# Side-chain requirements of a minibinder against a bacterial AsnC family regulator

A tyrosine on one of the target's helices marked the site studied here, on a bacterial AsnC family transcriptional regulator. The site ran from this helix across a strand to the C-terminal loop, and the binder was a 68-residue miniprotein with two helices.

Target sequence: MATAMVLVTADPGKDRKVAQELKKIKGIEGVCLVSGLYDVVATVRGGSAEDILGTVYDKIRALPGVRGSHTMFCLEV

Starting binder: SNFSPEELLEMIREVEEEFEEQNPMLERSLIEMGVSPEERERLLREHREIFEEQRSYLRRKLEAAEAQ

Co-folded model of the target and the binder:
Amino acid sequence: MATAMVLVTADPGKDRKVAQELKKIKGIEGVCLVSGLYDVVATVRGGSAEDILGTVYDKIRALPGVRGSHTMFCLEV
Amino acid sequence: SNFSPEELLEMIREVEEEFEEQNPMLERSLIEMGVSPEERERLLREHREIFEEQRSYLRRKLEAAEAQ
């Protein structure tokens, strides 16, 4: 089981729409609007890093209004 | 969804730039937290392996896009 925090930038005026669409994606456990360099943060889980990357590149980055993303995998300590 | 080769190359550059910025920051943070040298080596290796997996994933998409 792998977990990542995915930071998302959205086109102007699209952050709420993007957040709403992110909630519908399987594997996403939480979505927050945020301030600063990014617009939305999603917690993404999957069976492997490859599963999470598929969610990121085939689902998240493919959403209309998503301008970019940054994936932070959780390292276990 | 299908990205162009140009978009995929940009995504690869993004991942590479992010890693180059974050890896030294991670190392400094682990030292400041007092993480043992052995654990630092393990965590830094895992971080690099994840980066390599991200880059490899995107390169496979790029190869598929270029074959079209």

All structures and binding outcomes were computed, and none was tested by experiment. Each trial introduced script-chosen replacements into the template, the best design up to that point, and was judged against it. Replacements always refer to the binder. Both chains began with a Tyr57, and these two residues lay against each other.

## 1. Glu46Pro

When Glu46Pro was introduced, predicted binding weakened. Proline still lay against target Leu75, but the binder lost its Arg42 hydrogen bond to the backbone of target Glu76, along with contacts from Leu43 to target Val77 and from Ser1 to target Ala62. Lacking an amide hydrogen, proline may have distorted the second helix.

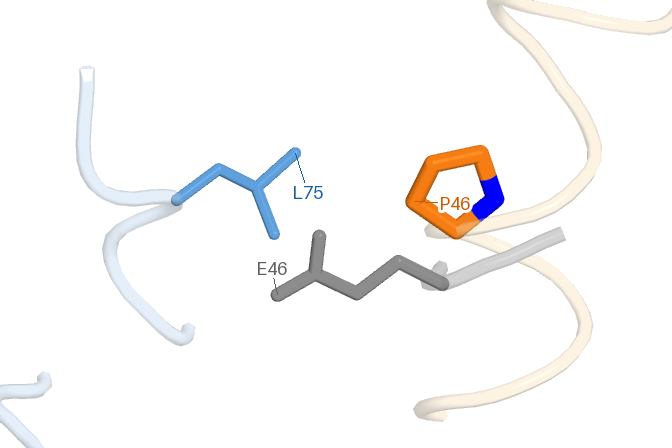
Glu46Pro beside target Leu75, with the old side chain gray, the new one orange and target residues blue. These views use one predicted model apiece and draw its polar contacts as dashes; a bond that most other predictions lack is treated as absent in the text.

## 2. Glu14Gln

For the Glu14Gln variant, the computed strength of binding persisted. This first-helix position traded a salt bridge with target Arg61 for a hydrogen bond to the backbone of target Ser69, and binder Tyr57 gained contact with target Gly54. The salt bridge thus appeared replaceable, and the template was retained.

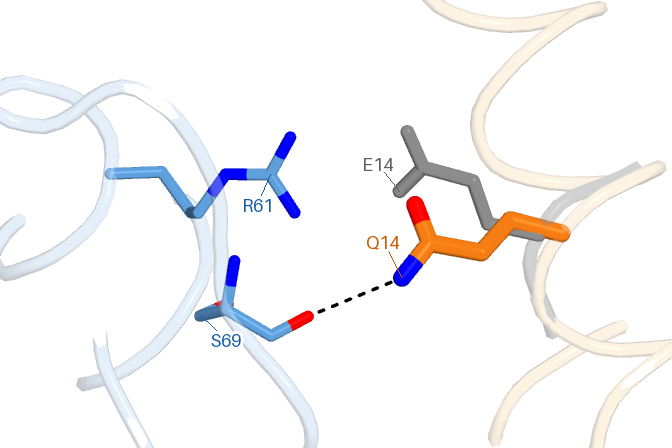
Glu14Gln with target Arg61 and Ser69.

## 3. Glu46Lys/Glu49Asp/Glu53Leu

Glu46Lys/Glu49Asp/Glu53Leu likely left complex formation unaffected, and was not adopted. Along the second helix, Lys46 kept the contact with target Leu75, and position 49 remained without a steady partner. Binder Glu53 had hydrogen-bonded to the backbone of target Glu50 while close to its like charge; leucine instead met target Ala49 and Leu53. Binder Gln54 gained a hydrogen bond to target Tyr57, but Leu43 left target Val77, so gains and losses may have cancelled.

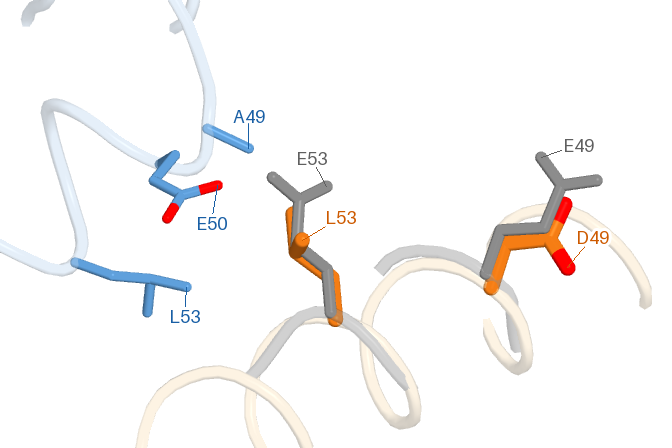
Glu53Leu and Glu49Asp with target Ala49, Glu50 and Leu53.

## 4. Ile50Leu/Glu53Ile

For Ile50Leu/Glu53Ile, the predicted verdict was favorable, and the variant became the template. Leu50 rested on target Phe73 as isoleucine had. Ile53 only grazed target Ala49 and Leu53, but an acid had been removed from beside target Glu50, and binder Gln54 formed a hydrogen bond to target Tyr57. Relief of repulsion was a plausible contributor, although trial 3 had removed the same acid without net gain.

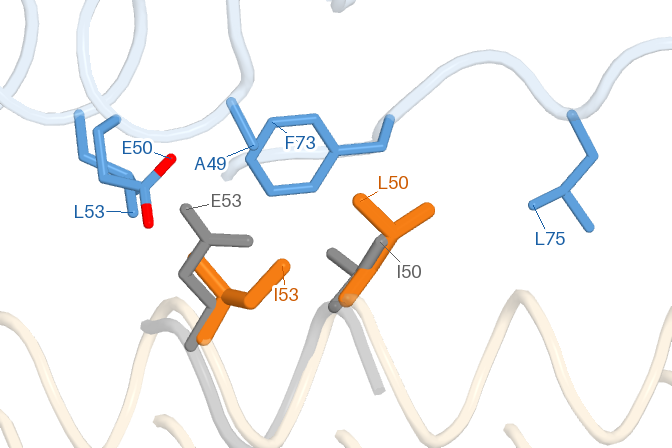
Ile50Leu and Glu53Ile with target Ala49, Glu50, Leu53 and Phe73.

## 5. Glu18Leu/Tyr57Arg

Glu18Leu/Tyr57Arg left the design a far weaker predicted binder, with no reliably modelled complex. In the template, Glu18 had contacted and hydrogen-bonded to target His70, while binder Tyr57 had covered target Glu50, Leu53 and Tyr57 and hydrogen-bonded to Asp58. Arginine might have been a poor substitute for that ring, but this trial could not separate the two replacements.

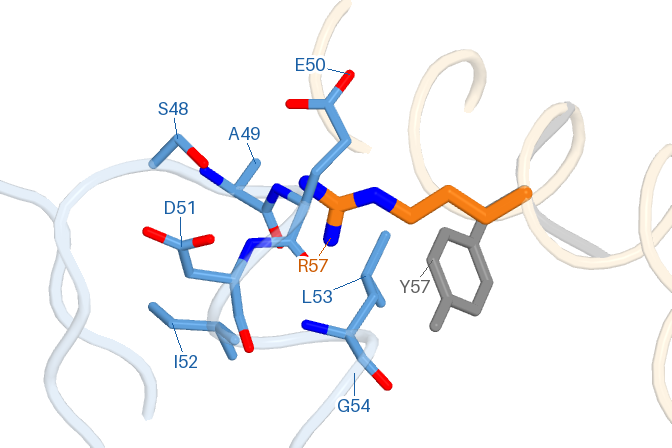
Tyr57Arg, with the variant laid onto the template's pose, near target Glu50, Leu53 and Gly54.

## 6. Ser1Lys/Glu14Met/Tyr57Met

Once Ser1Lys/Glu14Met/Tyr57Met was introduced, modelled binding weakened. Lys1 stayed against target Ala62, but Met14 had no steady partner in place of target Arg61. Met57 retained target Glu50 and Leu53 while losing Tyr57 and Asp58. Binder Gln54 settled against target Tyr57, yet a template hydrogen bond from binder Gln22 to target His70 disappeared. Since position 14 had already tolerated losing its charge, the missing ring was the likelier cause.

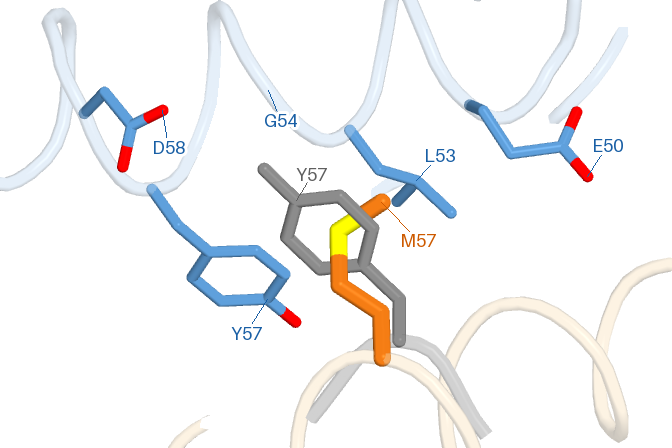
Tyr57Met with target Glu50, Leu53, Tyr57 and Asp58.

## 7. Glu18Leu

For Glu18Leu alone, predicted binding strength held steady, and the template stood. Leucine remained against target His70 without the hydrogen bond, suggesting that nonpolar contact sufficed there. This also pointed to Tyr57Arg as the main source of the loss in trial 5.

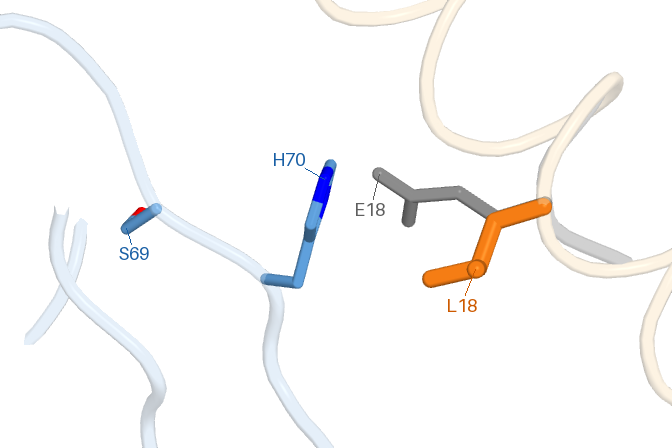
Glu18Leu with target Ser69 and His70.

## 8. Arg42Gly/Arg60Tyr

Arg42Gly/Arg60Tyr likely disfavored complex formation. Gly42 could not reproduce the hydrogen bond to the backbone of target Glu76, and Tyr60 found no steady partner where arginine had brushed target Glu50. Both replacements removed positive charge near target acids, and glycine may also have loosened the second helix.

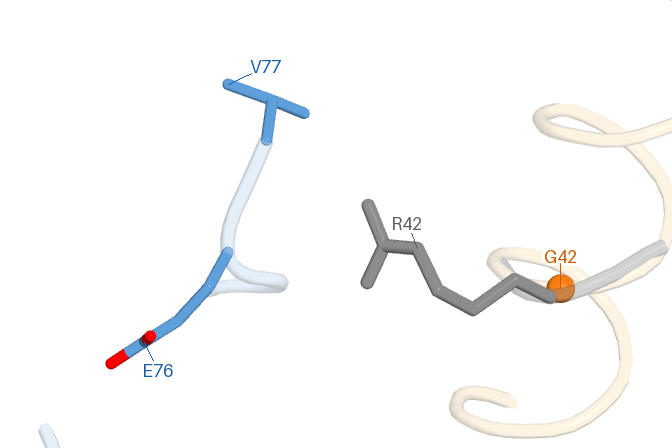
Arg42Gly with target Glu76 and Val77.

## 9. Phe3Tyr/Glu18Leu

The computed verdict on Phe3Tyr/Glu18Leu was neutral, so the template was kept. In the N-terminal loop, Phe3 had lain against target Arg61; tyrosine instead contacted target Tyr57 and hydrogen-bonded to its backbone. Binder Ser1 left target Ala62, while Leu18 again met target His70. The added hydroxyl apparently rearranged contacts without strengthening the interface.

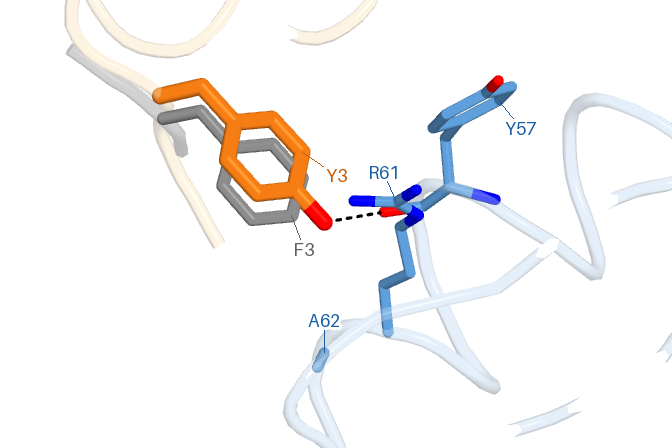
Phe3Tyr with target Tyr57, Arg61 and Ala62.

## 10. Gln22Lys

Gln22Lys made the design a much weaker binder in the prediction. Glutamine, in the first helix, had hydrogen-bonded to target His70, whereas lysine had no steady contact; binder Phe3 meanwhile gained contact with target Tyr57. A positive charge may have suited the histidine's surroundings poorly, but the contacts did not fully explain so large a loss.

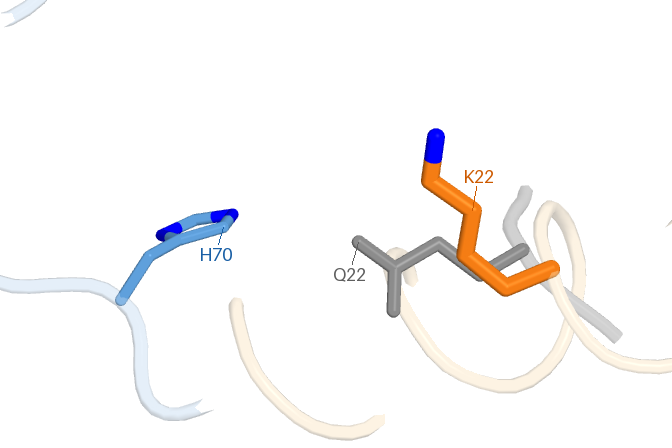
Gln22Lys with target His70.

## 11. His47Phe

With His47Phe in the binder, predicted binding stayed about the same. Histidine had only skimmed target Leu75, and phenylalanine sat more fully against it. Although this second-helix contact was chemically well matched, it brought no net benefit and was not carried forward.

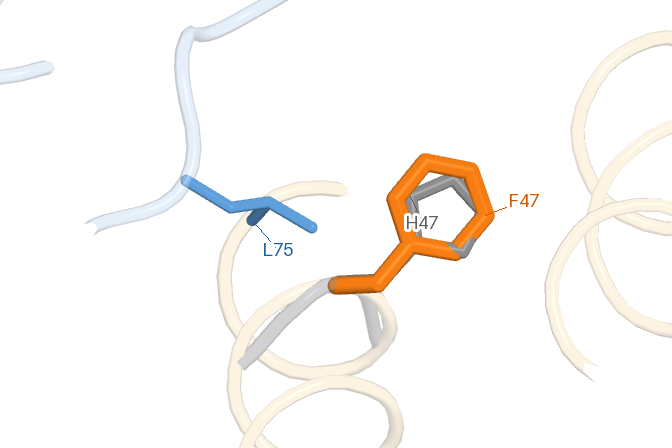
His47Phe with target Leu75.

## 12. Ser1Arg/Glu14Trp/Tyr57Ile

For the Ser1Arg/Glu14Trp/Tyr57Ile variant, computed binding strength shrank sharply. Arg1 exchanged target Ala62 for a salt bridge with Asp58, and Trp14 gave up its salt bridge to spread over target Leu53, Val56, Tyr57 and Arg61. Ile57, however, reached only target Glu50, and the hydrogen bonds from binder Glu18 and Arg42 were lost. The bulky tryptophan and shortened residue 57 may together have unseated the binder.

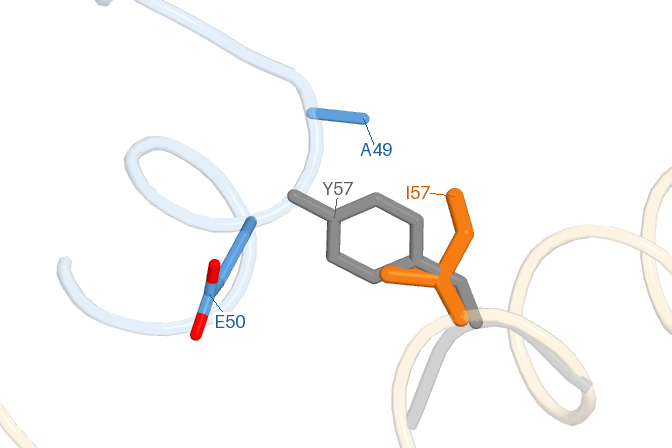
Tyr57Ile, with the old binder laid onto the new pose, near target Ala49 and Glu50.

## 13. Phe3Glu/Tyr57Leu

Phe3Glu/Tyr57Leu likely disfavored complex formation, and strongly so. Glu3 formed a salt bridge with target Arg61, but binder Glu14 lost its own. Leu57 kept only target Tyr57, releasing Glu50, Leu53 and Asp58. Binder Lys61 came against target Tyr57, while Ser1 and Gln22 lost their partners. Again, an aliphatic side chain seemed unable to span the surface the tyrosine had covered.

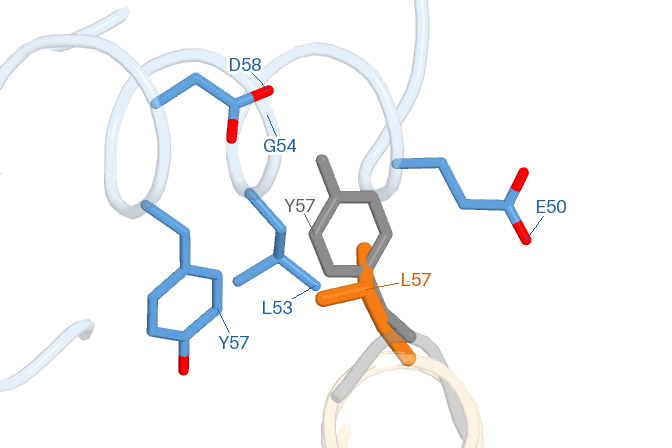
Tyr57Leu with target Glu50, Leu53, Tyr57 and Asp58.

## 14. Tyr57Glu/Leu58Met

In the case of Tyr57Glu/Leu58Met, the predicted verdict was highly unfavorable, and no dependable pose emerged. Both original residues had lain against target Tyr57. Glutamate would have removed the ring and placed a negative charge near target Glu50 and Asp58, making it a likelier cause than the conservative methionine.

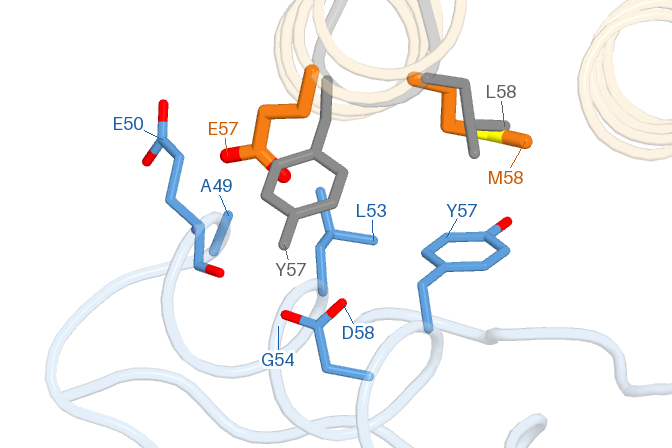
Tyr57Glu and Leu58Met, with the variant laid onto the template's pose, near target Glu50, Tyr57 and Asp58.

## 15. Gln54Glu

Gln54Glu left the design a stronger predicted binder, and it became the template. Glutamate preserved the contact with target Leu53 and the hydrogen bond to target Tyr57, and now also lay against that tyrosine. A carboxylate accepts a phenolic hydrogen bond more strongly than an amide does, which could account for the gain.

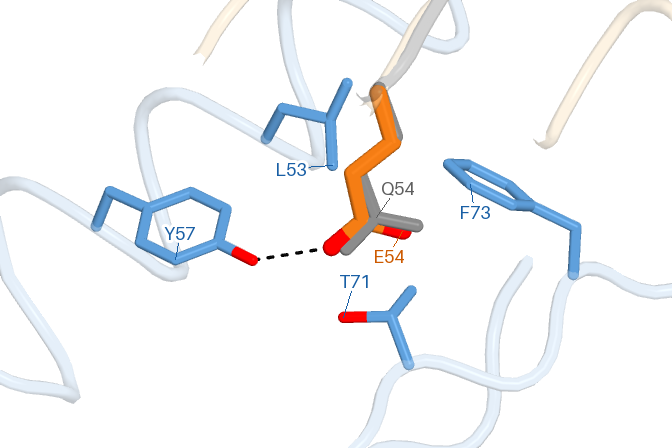
Gln54Glu with target Leu53, Tyr57, Thr71 and Phe73.

## 16. Glu18Phe/Ser29Lys/Leu50Tyr

When Glu18Phe/Ser29Lys/Leu50Tyr was introduced, predicted binding improved, and the variant was adopted. Phe18 gave up the hydrogen bond to target His70 but covered both His70 and Met72, while position 29 remained without steady contact. Tyr50 extended beyond target Phe73 to Ala49 and Leu75. Binder Leu26 and His47 closed on target Leu75, and Glu46 hydrogen-bonded to the backbone of target Glu76, although binder Tyr57 lost its bond to target Asp58. The larger rings plausibly buried more nonpolar surface, but neither was tested alone.

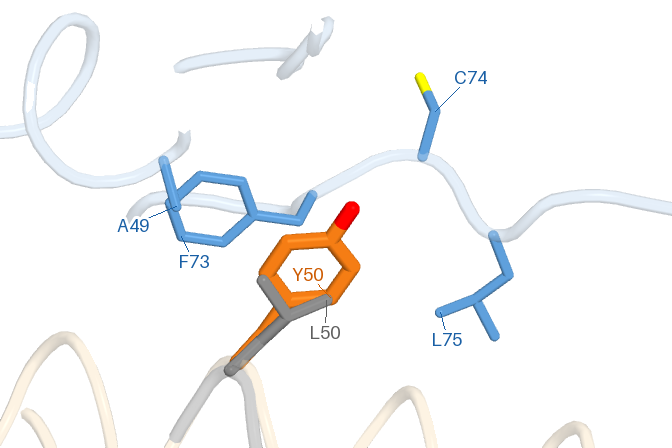
Leu50Tyr with target Ala49, Phe73 and Leu75.

## 17. Glu41Ala/Tyr50Ile/Ile53Leu

For the Glu41Ala/Tyr50Ile/Ile53Leu variant, modelled binding strength fell. Position 41 had no steady contact in either form, and Leu53 added target Leu53 to the contact with Ala49. Ile50 retreated to target Phe73 alone. Binder Leu43 gained target Val77, but the Glu46 hydrogen bond and the His47 contact with target Leu75 vanished. This partial reversal of trial 16 supported, without proving, a role for Tyr50 in seating the binder against the target's C-terminal loop.

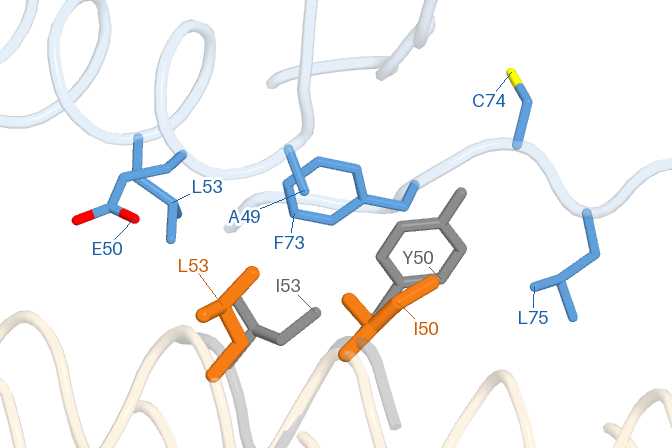
Tyr50Ile and Ile53Leu with target Ala49, Leu53, Phe73 and Leu75.

## The best design and the preferences of the target

The design from trial 16 was the best overall, with a confidently modelled interface and far better predicted binding than the starting binder. It differed from the start by Glu18Phe/Ser29Lys/Ile50Tyr/Glu53Ile/Gln54Glu.

Final binder: SNFSPEELLEMIREVEEFFEEQNPMLERKLIEMGVSPEERERLLREHREYFEIERSYLRRKLEAAEAQ

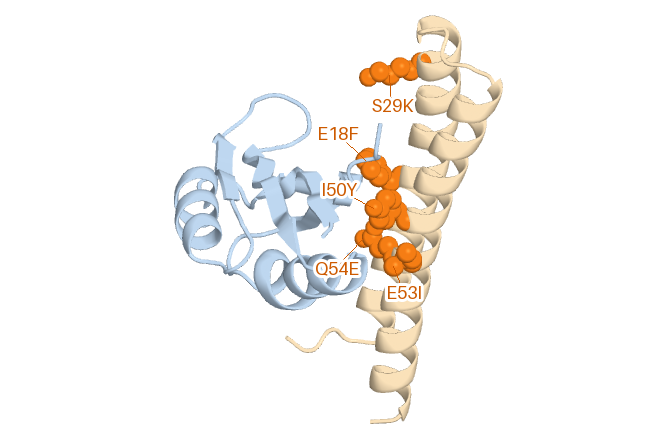
The final complex, with the target pale blue, the binder pale orange and side chains that differ from the start as orange spheres.

The predictions favored a binder that enclosed target Tyr57, using Met11, Tyr57 and Leu58 for packing and Glu54 as a charged hydrogen-bond acceptor. Binder Tyr57 also covered target Leu53, and its ring seemed more important than its bond to target Asp58. Every variant lacking this tyrosine fared worse, although each carried other replacements.

Toward the strand and loop, the predictions favored aromatic side chains at binder position 50, across target Ala49, Phe73 and Leu75, and at position 18, over target His70 and Met72. A nonpolar residue 53 suited target Ala49, while binder Leu26, Glu46 and His47 surrounded target Leu75. Polar contacts completed the interface: binder Arg42 and Glu46 bonded to the backbone of target Glu76, Lys61 paired with target Asp58, and Glu14 paired, apparently dispensably, with target Arg61.

The predictions argued against charged or aliphatic residues at binder position 57, lysine at 22 and proline at 46, and less certainly against glycine at 42 or a smaller side chain at 50.